Nanobody design against the bacterial UPF0251 protein DRH17_11965

The binder covers a surface of helices and loops on the bacterial UPF0251 protein DRH17_11965, where hydrophobic side chains lie among charged ones. It is a 115-residue nanobody, numbered sequentially rather than by an antibody scheme. All structures and binding outcomes here are computed estimates, and none has been measured.

Target: MVRPQKSRLVKIDPQINYFKPRGVPMIDLEQVQLTVDELEALRLADFLGMSHEEAGKQMGVSRATFGRIIEQARKTVADALIHGKAISVDGGNYKRVDPTANRPFLCDHCQCRWEEPPGTGRPQKCPSCSHQEFHRVGEKG

Starting binder: QVQLQESGGGLVQAGGSLRLSCAASGSIDSDYVWTWYRQAPGKQREWVATMESDGYLIYASSVEGRFTLSRDNAKNTVYLQMNSLKPEDTAVYYCNLHTRRGNYWGQGTQVTVSS

Structure prediction before any mutation:
Amino acid sequence: MVRPQKSRLVKIDPQINYFKPRGVPMIDLEQVQLTVDELEALRLADFLGMSHEEAGKQMGVSRATFGRIIEQARKTVADALIHGKAISVDGGNYKRVDPTANRPFLCDHCQCRWEEPPGTGRPQKCPSCSHQEFHRVGEKG
Amino acid sequence: QVQLQESGGGLVQAGGSLRLSCAASGSIDSDYVWTWYRQAPGKQREWVATMESDGYLIYASSVEGRFTLSRDNAKNTVYLQMNSLKPEDTAVYYCNLHTRRGNYWGQGTQVTVSS
């Protein structure tokens, strides 16, 4: 049985959501779907160069889940590039990160949750246990 | 063409602070991504922090709470304020600017944190 997908946190807001090859007649043009969370995974891992662990933290998923998302995203793009298919960016189970909203954090040591205002940078330590092992978390999907 | 110049690196004792600067020459369009990376000898380059043109900031978990990225628009400069430095932060720090017109790298600035 396939587990339900959790909503993934996405910063990207794609203003251009359709890419097509030049020189392929419309009657022959196939397309692939690249979901918005898959595009975000490409941005984090391949454009920004984050490790899968760091990228997973940004998207509110495990390292293993991120690995599956990025693997599928890469295959989809490669298929389009190799076979001359259009790429349609839409869909996926995601929630867009609002840059004006408070940023929630979860301590890896004591499981404390707290929020920080936007634009204030990262806190130096967990407010409950003073440990520095914490990460930004997503809202429940 | 944009050129990046990092500065502010040096030798500091553990617990100390440094402020790195990355100044861009030339015109930068309004749609950009500024990123700091670091690389210690024998290790892969590590993503450190990113600022997007809308002001959105993200930090690697290893530096969250200690490093702060900021921008001076009048000077086309980003700063990386590094506090509570640890020997593990020792690396060459590279500034990267990605715009619609190009992907630009600085030459790097050495940060060395002694025990």
């Amino acid at each position: 049985m396939v587990r339900p997908q959790k909503s993934r946190l996405v910063k990207i807001d794609p203003q251009i959501n359709y890419f097509k090859p030049r020189g392929v007649p419309m009657i022959d043009l196939e397309q692939v779907q690249l979901t918005v969370d898959e595009l975000e995974a490409l941005r984090l891992a391949d454009f920004l160069g984050m490790s899968h662990e760091e990228a997973g933290k940004q998207m509110g998923v495990s390292r293993a889940t991120f690995g599956r998302i990025i693997e599928q995203a890469r295959k989809t793009v490669a298929d389009a590039l190799i076979h001359g298919k259009a790429i349609s960016v839409d869909g996926g189970n995601y929630k867009r990160v609002d840059p004006t909203a408070n940023r929630p954090f979860l301590c890896d040591h004591c499981q404390c949750r707290w929020e920080e205002p936007p634009g204030t940078g990262r806190p130096q330590k967990c407010p409950s246990c003073s440990h520095q092992e914490f990460h930004r978390v997503g809202e429940k999907g | 063409q944009v050129q990046l110049q990092e500065s502010g690196g040096g030798l500091v004792q553990a617990g100390g602070s440094l402020r790195l600067s990355c100044a861009a020459s030339g015109s930068i369009d309004s749609d950009y991504v500024w990123t700091w990376y670091r690389q210690a000898p024998g290790k892969q380059r590590e993503w450190v922090a990113t600022m997007e043109s809308d002001g959105y900031l993200i930090y690697a978990s290893s530096v969250e709470g200690r490093f702060t990225l900021s921008r001076d628009n009048a000077k086309n400069t980003v700063y990386l304020q590094m506090n509570s430095l640890k020997p593990e932060d020792t690396a060459v720090y590279y500034c990267n600017l990605h715009t619609r017109r190009g992907n630009y790298w600085g030459q790097g600035t050495q940060v060395t944190v002694s025990s």

At the start, the binder's Val33 (CDR1) and His98 (CDR3) rest against target Phe47. Its framework residues Tyr37, Trp47 and Ser61 cover target Leu48, Met50, Glu54 and Lys57, while CDR2 reaches target Lys11, Arg43 and Pro99.

1. Versus the starting design, the D54P/Y56F/I58L variant is predicted to be the stronger binder. In CDR2, Pro54 gives up a salt bridge to target Lys11. Phe56 keeps target Lys11 and Pro99 but loses Val97 and the hydrogen bond to Arg136, and Leu58 moves from target Met50 and Gln58 to Lys11. The pose shifts: binder Thr50 meets target Leu48, and the binder's Tyr59 backbone hydrogen-bonds to target Gln58. Binder Glu52 releases its bridge to target Lys11, and packing against target Gly121 and Arg122 goes. The new seating may explain the gain, and all three edits carry forward.

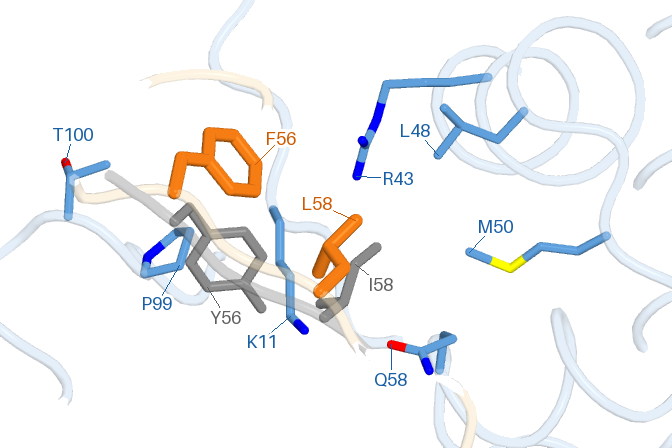
Y56F/I58L near target Lys11, Gln58 and Pro99, with old side chains gray, new ones orange and target residues blue. In every panel, a dashed line is a polar contact in that particular model; the discussion ignores those that don't recur across predictions.

2. Swapped into the running best, T35Y/G55M severely impairs predicted binding. Binder Thr35 only grazes target Leu48, as Gly55 does target Pro99, Thr100 and Pro118. The variant has no reliable pose, perhaps because one or both larger side chains lack room.

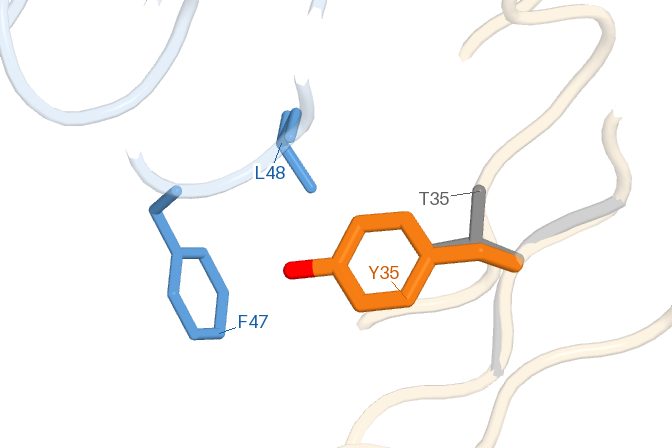
T35Y laid onto the earlier pose, beside target Phe47 and Leu48.

3. With D31N/S53A, the binder's computed affinity holds steady. Neither position, in CDR1 and CDR2 respectively, keeps a lasting target contact before or after, which probably explains the tie. The edits are not kept.

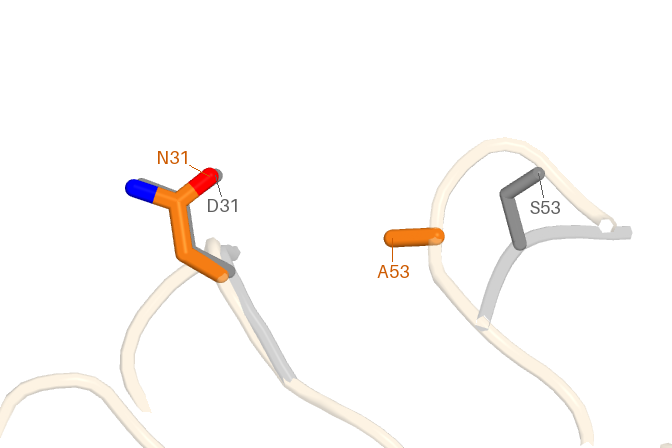
D31N/S53A, with the old binder laid onto the new pose and no target residue near enough to draw.

4. The F56E/L57I/L58N variant is expected to bind far less avidly than the running best. Glu56 still meets target Pro99, and Ile57 brushes target Gly119. Positions 56 and 58 both stop packing against target Lys11, and a new hydrogen bond from Asn58 appears a poor substitute for nonpolar cover of that lysine.

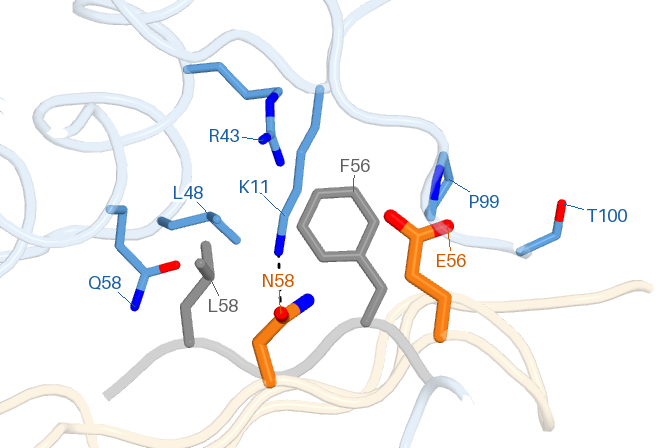
F56E/L58N near target Lys11 and Pro99.

5. My prediction is that T50R/E52L/F56Y greatly weakens binding. No dependable pose emerges. Leu52 cannot make Glu52's salt bridge to target Arg43, and Arg50 brings a long, charged side chain where threonine meets target Leu48. Either seems a likelier cause than Tyr56, which the starting design accommodates.

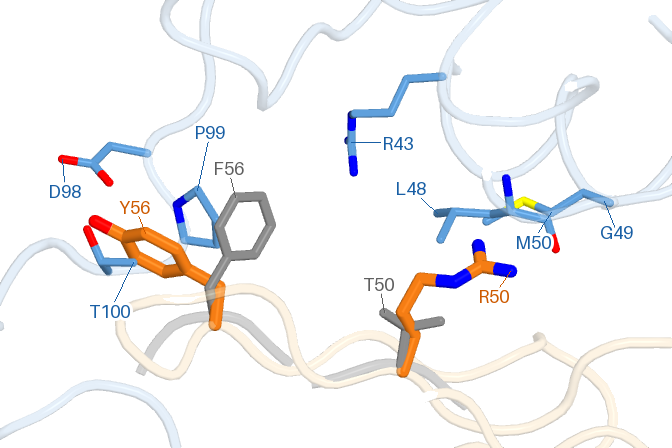
T50R/F56Y laid onto the earlier pose, near target Arg43, Leu48 and Pro99.

6. Versus the running best, V33A/H98S is modelled as the weaker binder. Ala33 no longer reaches target Phe47, although Ser98 still does. The binder's Thr50 and Tyr59 also lose their contacts with target Leu48 and Gln58. Smaller side chains may leave the phenyl ring too thinly covered.

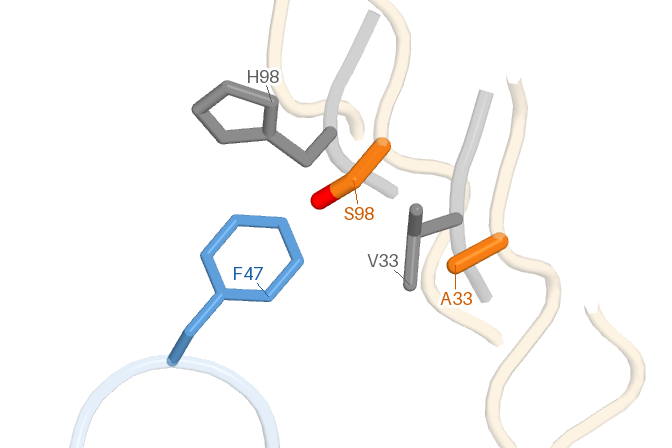
V33A/H98S around target Phe47.

7. Introduced into the running best, G55D/L58F/H98W impairs modelled binding. Phe58 and Trp98 retain packing against target Lys11 and Phe47, respectively, and Asp55 skims target Pro99 and Pro118. Binder Phe56 loses its contact with target Lys11, which may contribute, but no single edit can be blamed.

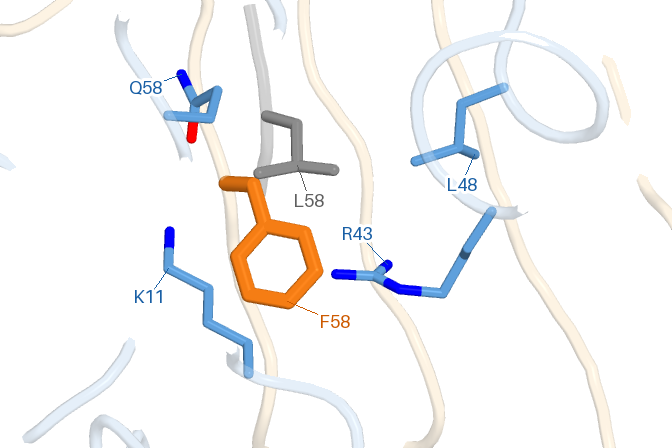
L58F among target Lys11, Arg43, Leu48 and Gln58.

8. The binder is modified through S53T/G55A, and its predicted affinity stays level. Thr53 remains clear of the target, while the added methyl group at 55 turns a glancing contact with target Pro118 into packing. That brings no evident benefit, and the running best stands.

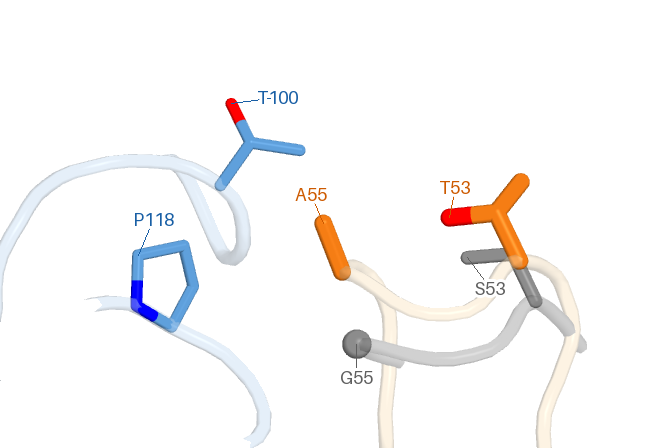
S53T/G55A with target Thr100 and Pro118.

9. The T50V/E52N/S53G variant is expected to bind much less avidly than the running best. It cannot be placed with confidence. Valine resembles Thr50 in size and position 53 makes no steady contact, so suspicion falls on losing the charge that faces target Arg43. Glycine could also loosen CDR2.

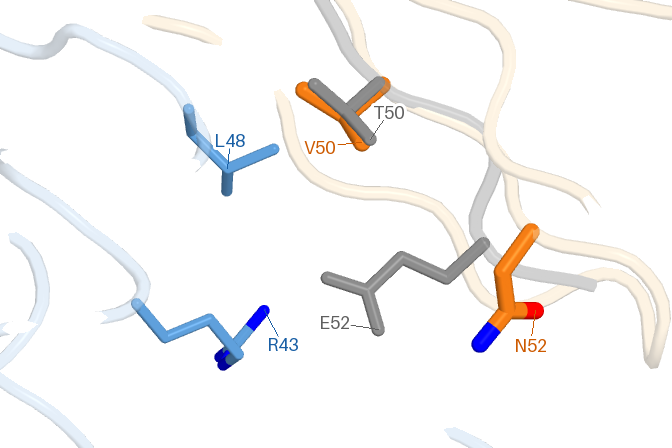
T50V/E52N laid onto the earlier pose, beside target Arg43 and Leu48.

10. I expect V33K/Y59T to weaken binding sharply. Lys33 still lies against target Phe47 but brings a charge to a hydrophobic patch. Thr59 loses the backbone hydrogen bond to target Gln58 and only skirts that residue and target Glu54. Either change could be costly.

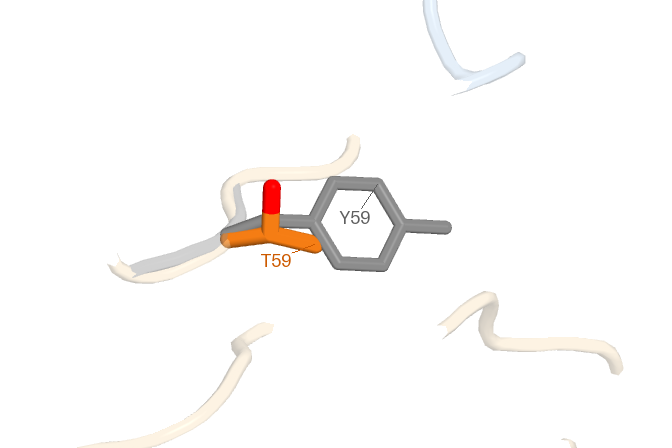
Y59T, with the old binder laid onto the new pose and no target residue near enough to draw.

11. Against the running best, D31E/Y32I/E52Y is predicted to be a far weaker binder. No credible pose is found. Binder positions 31 and 32 have no stable contacts to lose, so replacing the acid opposite target Arg43 with a bulky ring is a plausible cause, though CDR1 may also change shape.

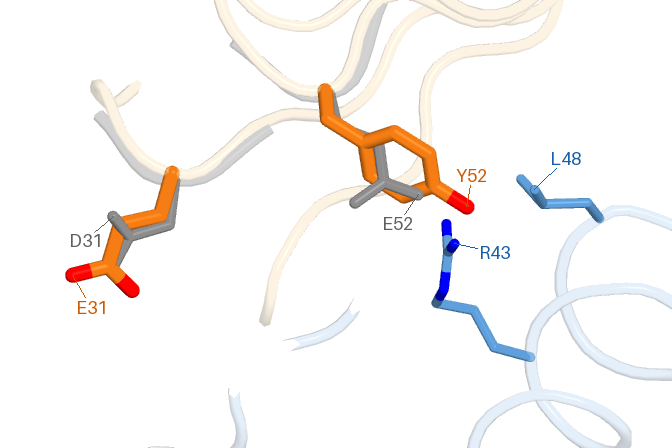
D31E/E52Y laid onto the earlier pose, with target Arg43 and Leu48.

12. Swapped into the running best, V33Y/L58M boosts predicted binding. Where valine meets only target Phe47, Tyr33 covers both Phe47 and Leu48 and hydrogen-bonds to target Arg43. Met58 trades packing against target Lys11 for light touches on Lys11, Leu48, Met50 and Gln58, and binder Thr50 leaves target Leu48. The tyrosine's reach is an appealing explanation, but this round does not isolate it. Both edits carry forward.

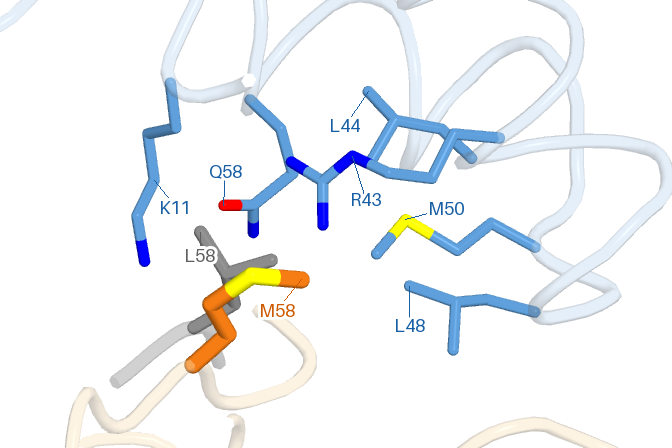
L58M among target Lys11, Leu48, Met50 and Gln58.

13. With E52D/F56N, computed affinity holds steady. The shorter Asp52 loses the salt bridge to target Arg43, while Asn56 stays against target Pro99. Binder Tyr33 also loses its hydrogen bond to target Arg43 and its packing against Leu48. The contacts do not explain the tie, though a negative charge at 52 may help even without direct pairing. Neither edit is kept.

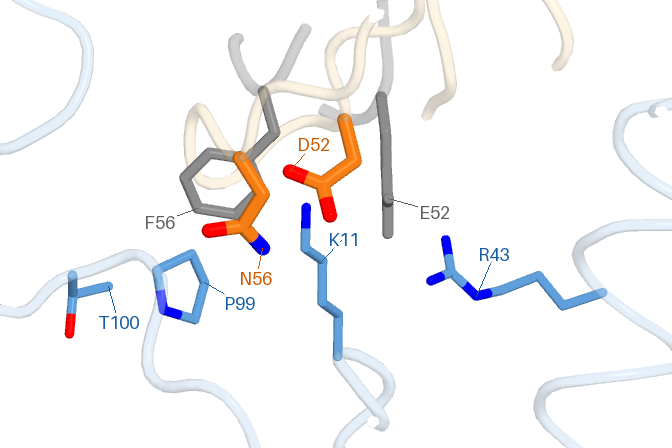
E52D/F56N near target Lys11, Arg43 and Pro99.

14. The Y33N/F56L/L57V variant is predicted to bind less avidly than the running best. Asn33 hardly reaches target Phe47 and loses Leu48 and Arg43. Leu56 keeps target Pro99, and Val57 gives up only a faint touch on target Lys11, so the missing ring at 33 is the likeliest cause.

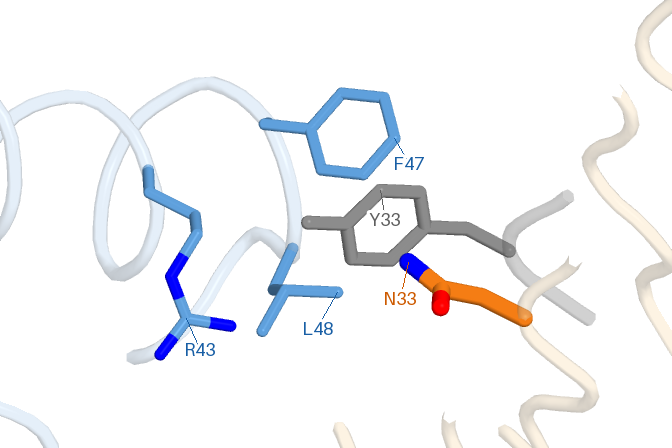
Y33N beside target Arg43, Phe47 and Leu48.

15. My prediction is that Y33N/T35K/F56P weakens binding greatly. Asn33 retains only target Phe47, Lys35 brushes target Phe47 and Leu48, and Pro56 stays against target Pro99. As the pose shifts, binder Met58 gains target Gln58, but binder Tyr37 stops packing against target Leu48. Polar and charged groups seem ill suited to this hydrophobic patch.

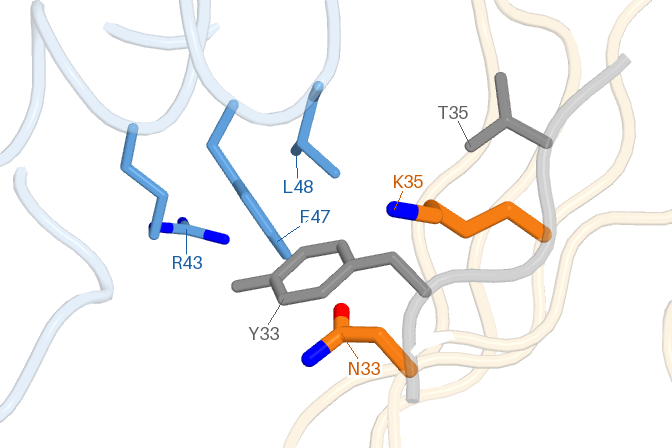
Y33N/T35K near target Arg43, Phe47 and Leu48.

16. Versus the running best, E52D/F56M is expected to be an equally good binder. Asp52 again makes no steady contact, and Met56 holds target Pro99. Binder Met58 gains target Leu44, while binder Tyr33 loses target Leu48. This again suggests that charge at 52 matters more than the salt bridge itself. The running best is unchanged.

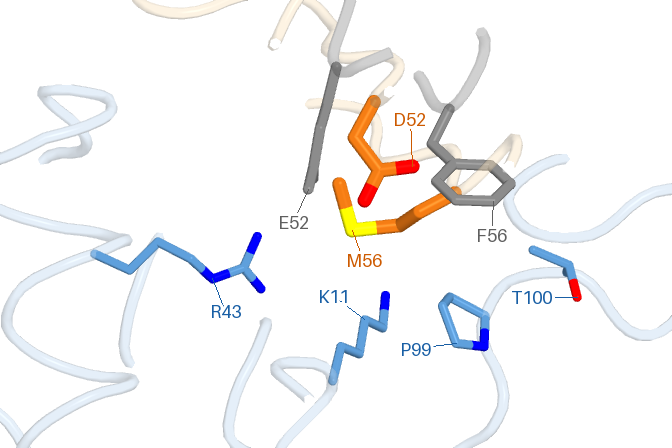
E52D/F56M near target Lys11, Arg43 and Pro99.

17. Placed in the running best, Y33F/H98G severely impairs modelled binding. Phe33 keeps target Phe47 and Leu48 but lacks the hydroxyl for target Arg43. Gly98 loses target Phe47, and the pose shifts. Round 13 loses the same hydrogen bond without evident cost, so removing the side chain at 98 is the likelier cause.

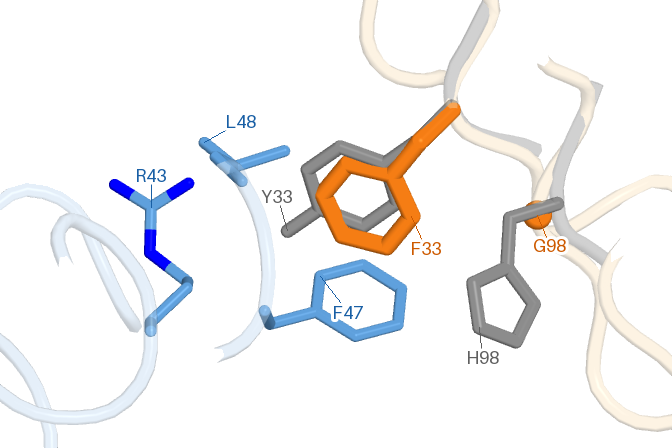
Y33F/H98G near target Arg43, Phe47 and Leu48.

The overall best is the round 12 design, which carries V33Y/D54P/Y56F/I58M relative to the start. It is predicted to bind far better than the starting design, with a confidently modelled interface.

Final binder: QVQLQESGGGLVQAGGSLRLSCAASGSIDSDYYWTWYRQAPGKQREWVATMESPGFLMYASSVEGRFTLSRDNAKNTVYLQMNSLKPEDTAVYYCNLHTRRGNYWGQGTQVTVSS

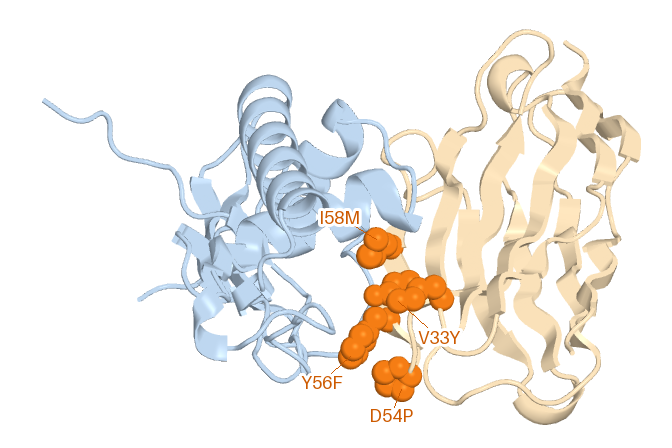
The final complex, with the target pale blue, the binder pale orange and side chains that differ from the start as orange spheres.

The predictions favor a binder that covers target Phe47 and Leu48, using tyrosine at 33, histidine at 98 and framework Tyr37, which also hydrogen-bonds to the Leu48 backbone. They favor an acid at binder position 52 near target Arg43, either glutamate or aspartate. Binder Trp47, Ser61 and the Tyr59 backbone hold target Met50, Glu54, Lys57 and Gln58, although no round tests the framework. Binder position 58 fares best with leucine or methionine, while 56 accepts phenylalanine, methionine or asparagine against target Pro99.

The predictions disfavor variants with a neutral residue at binder position 52, a small or charged one at 33, a large one at 35, or glycine at 98. Every round combines edits, so each of these preferences remains an inference.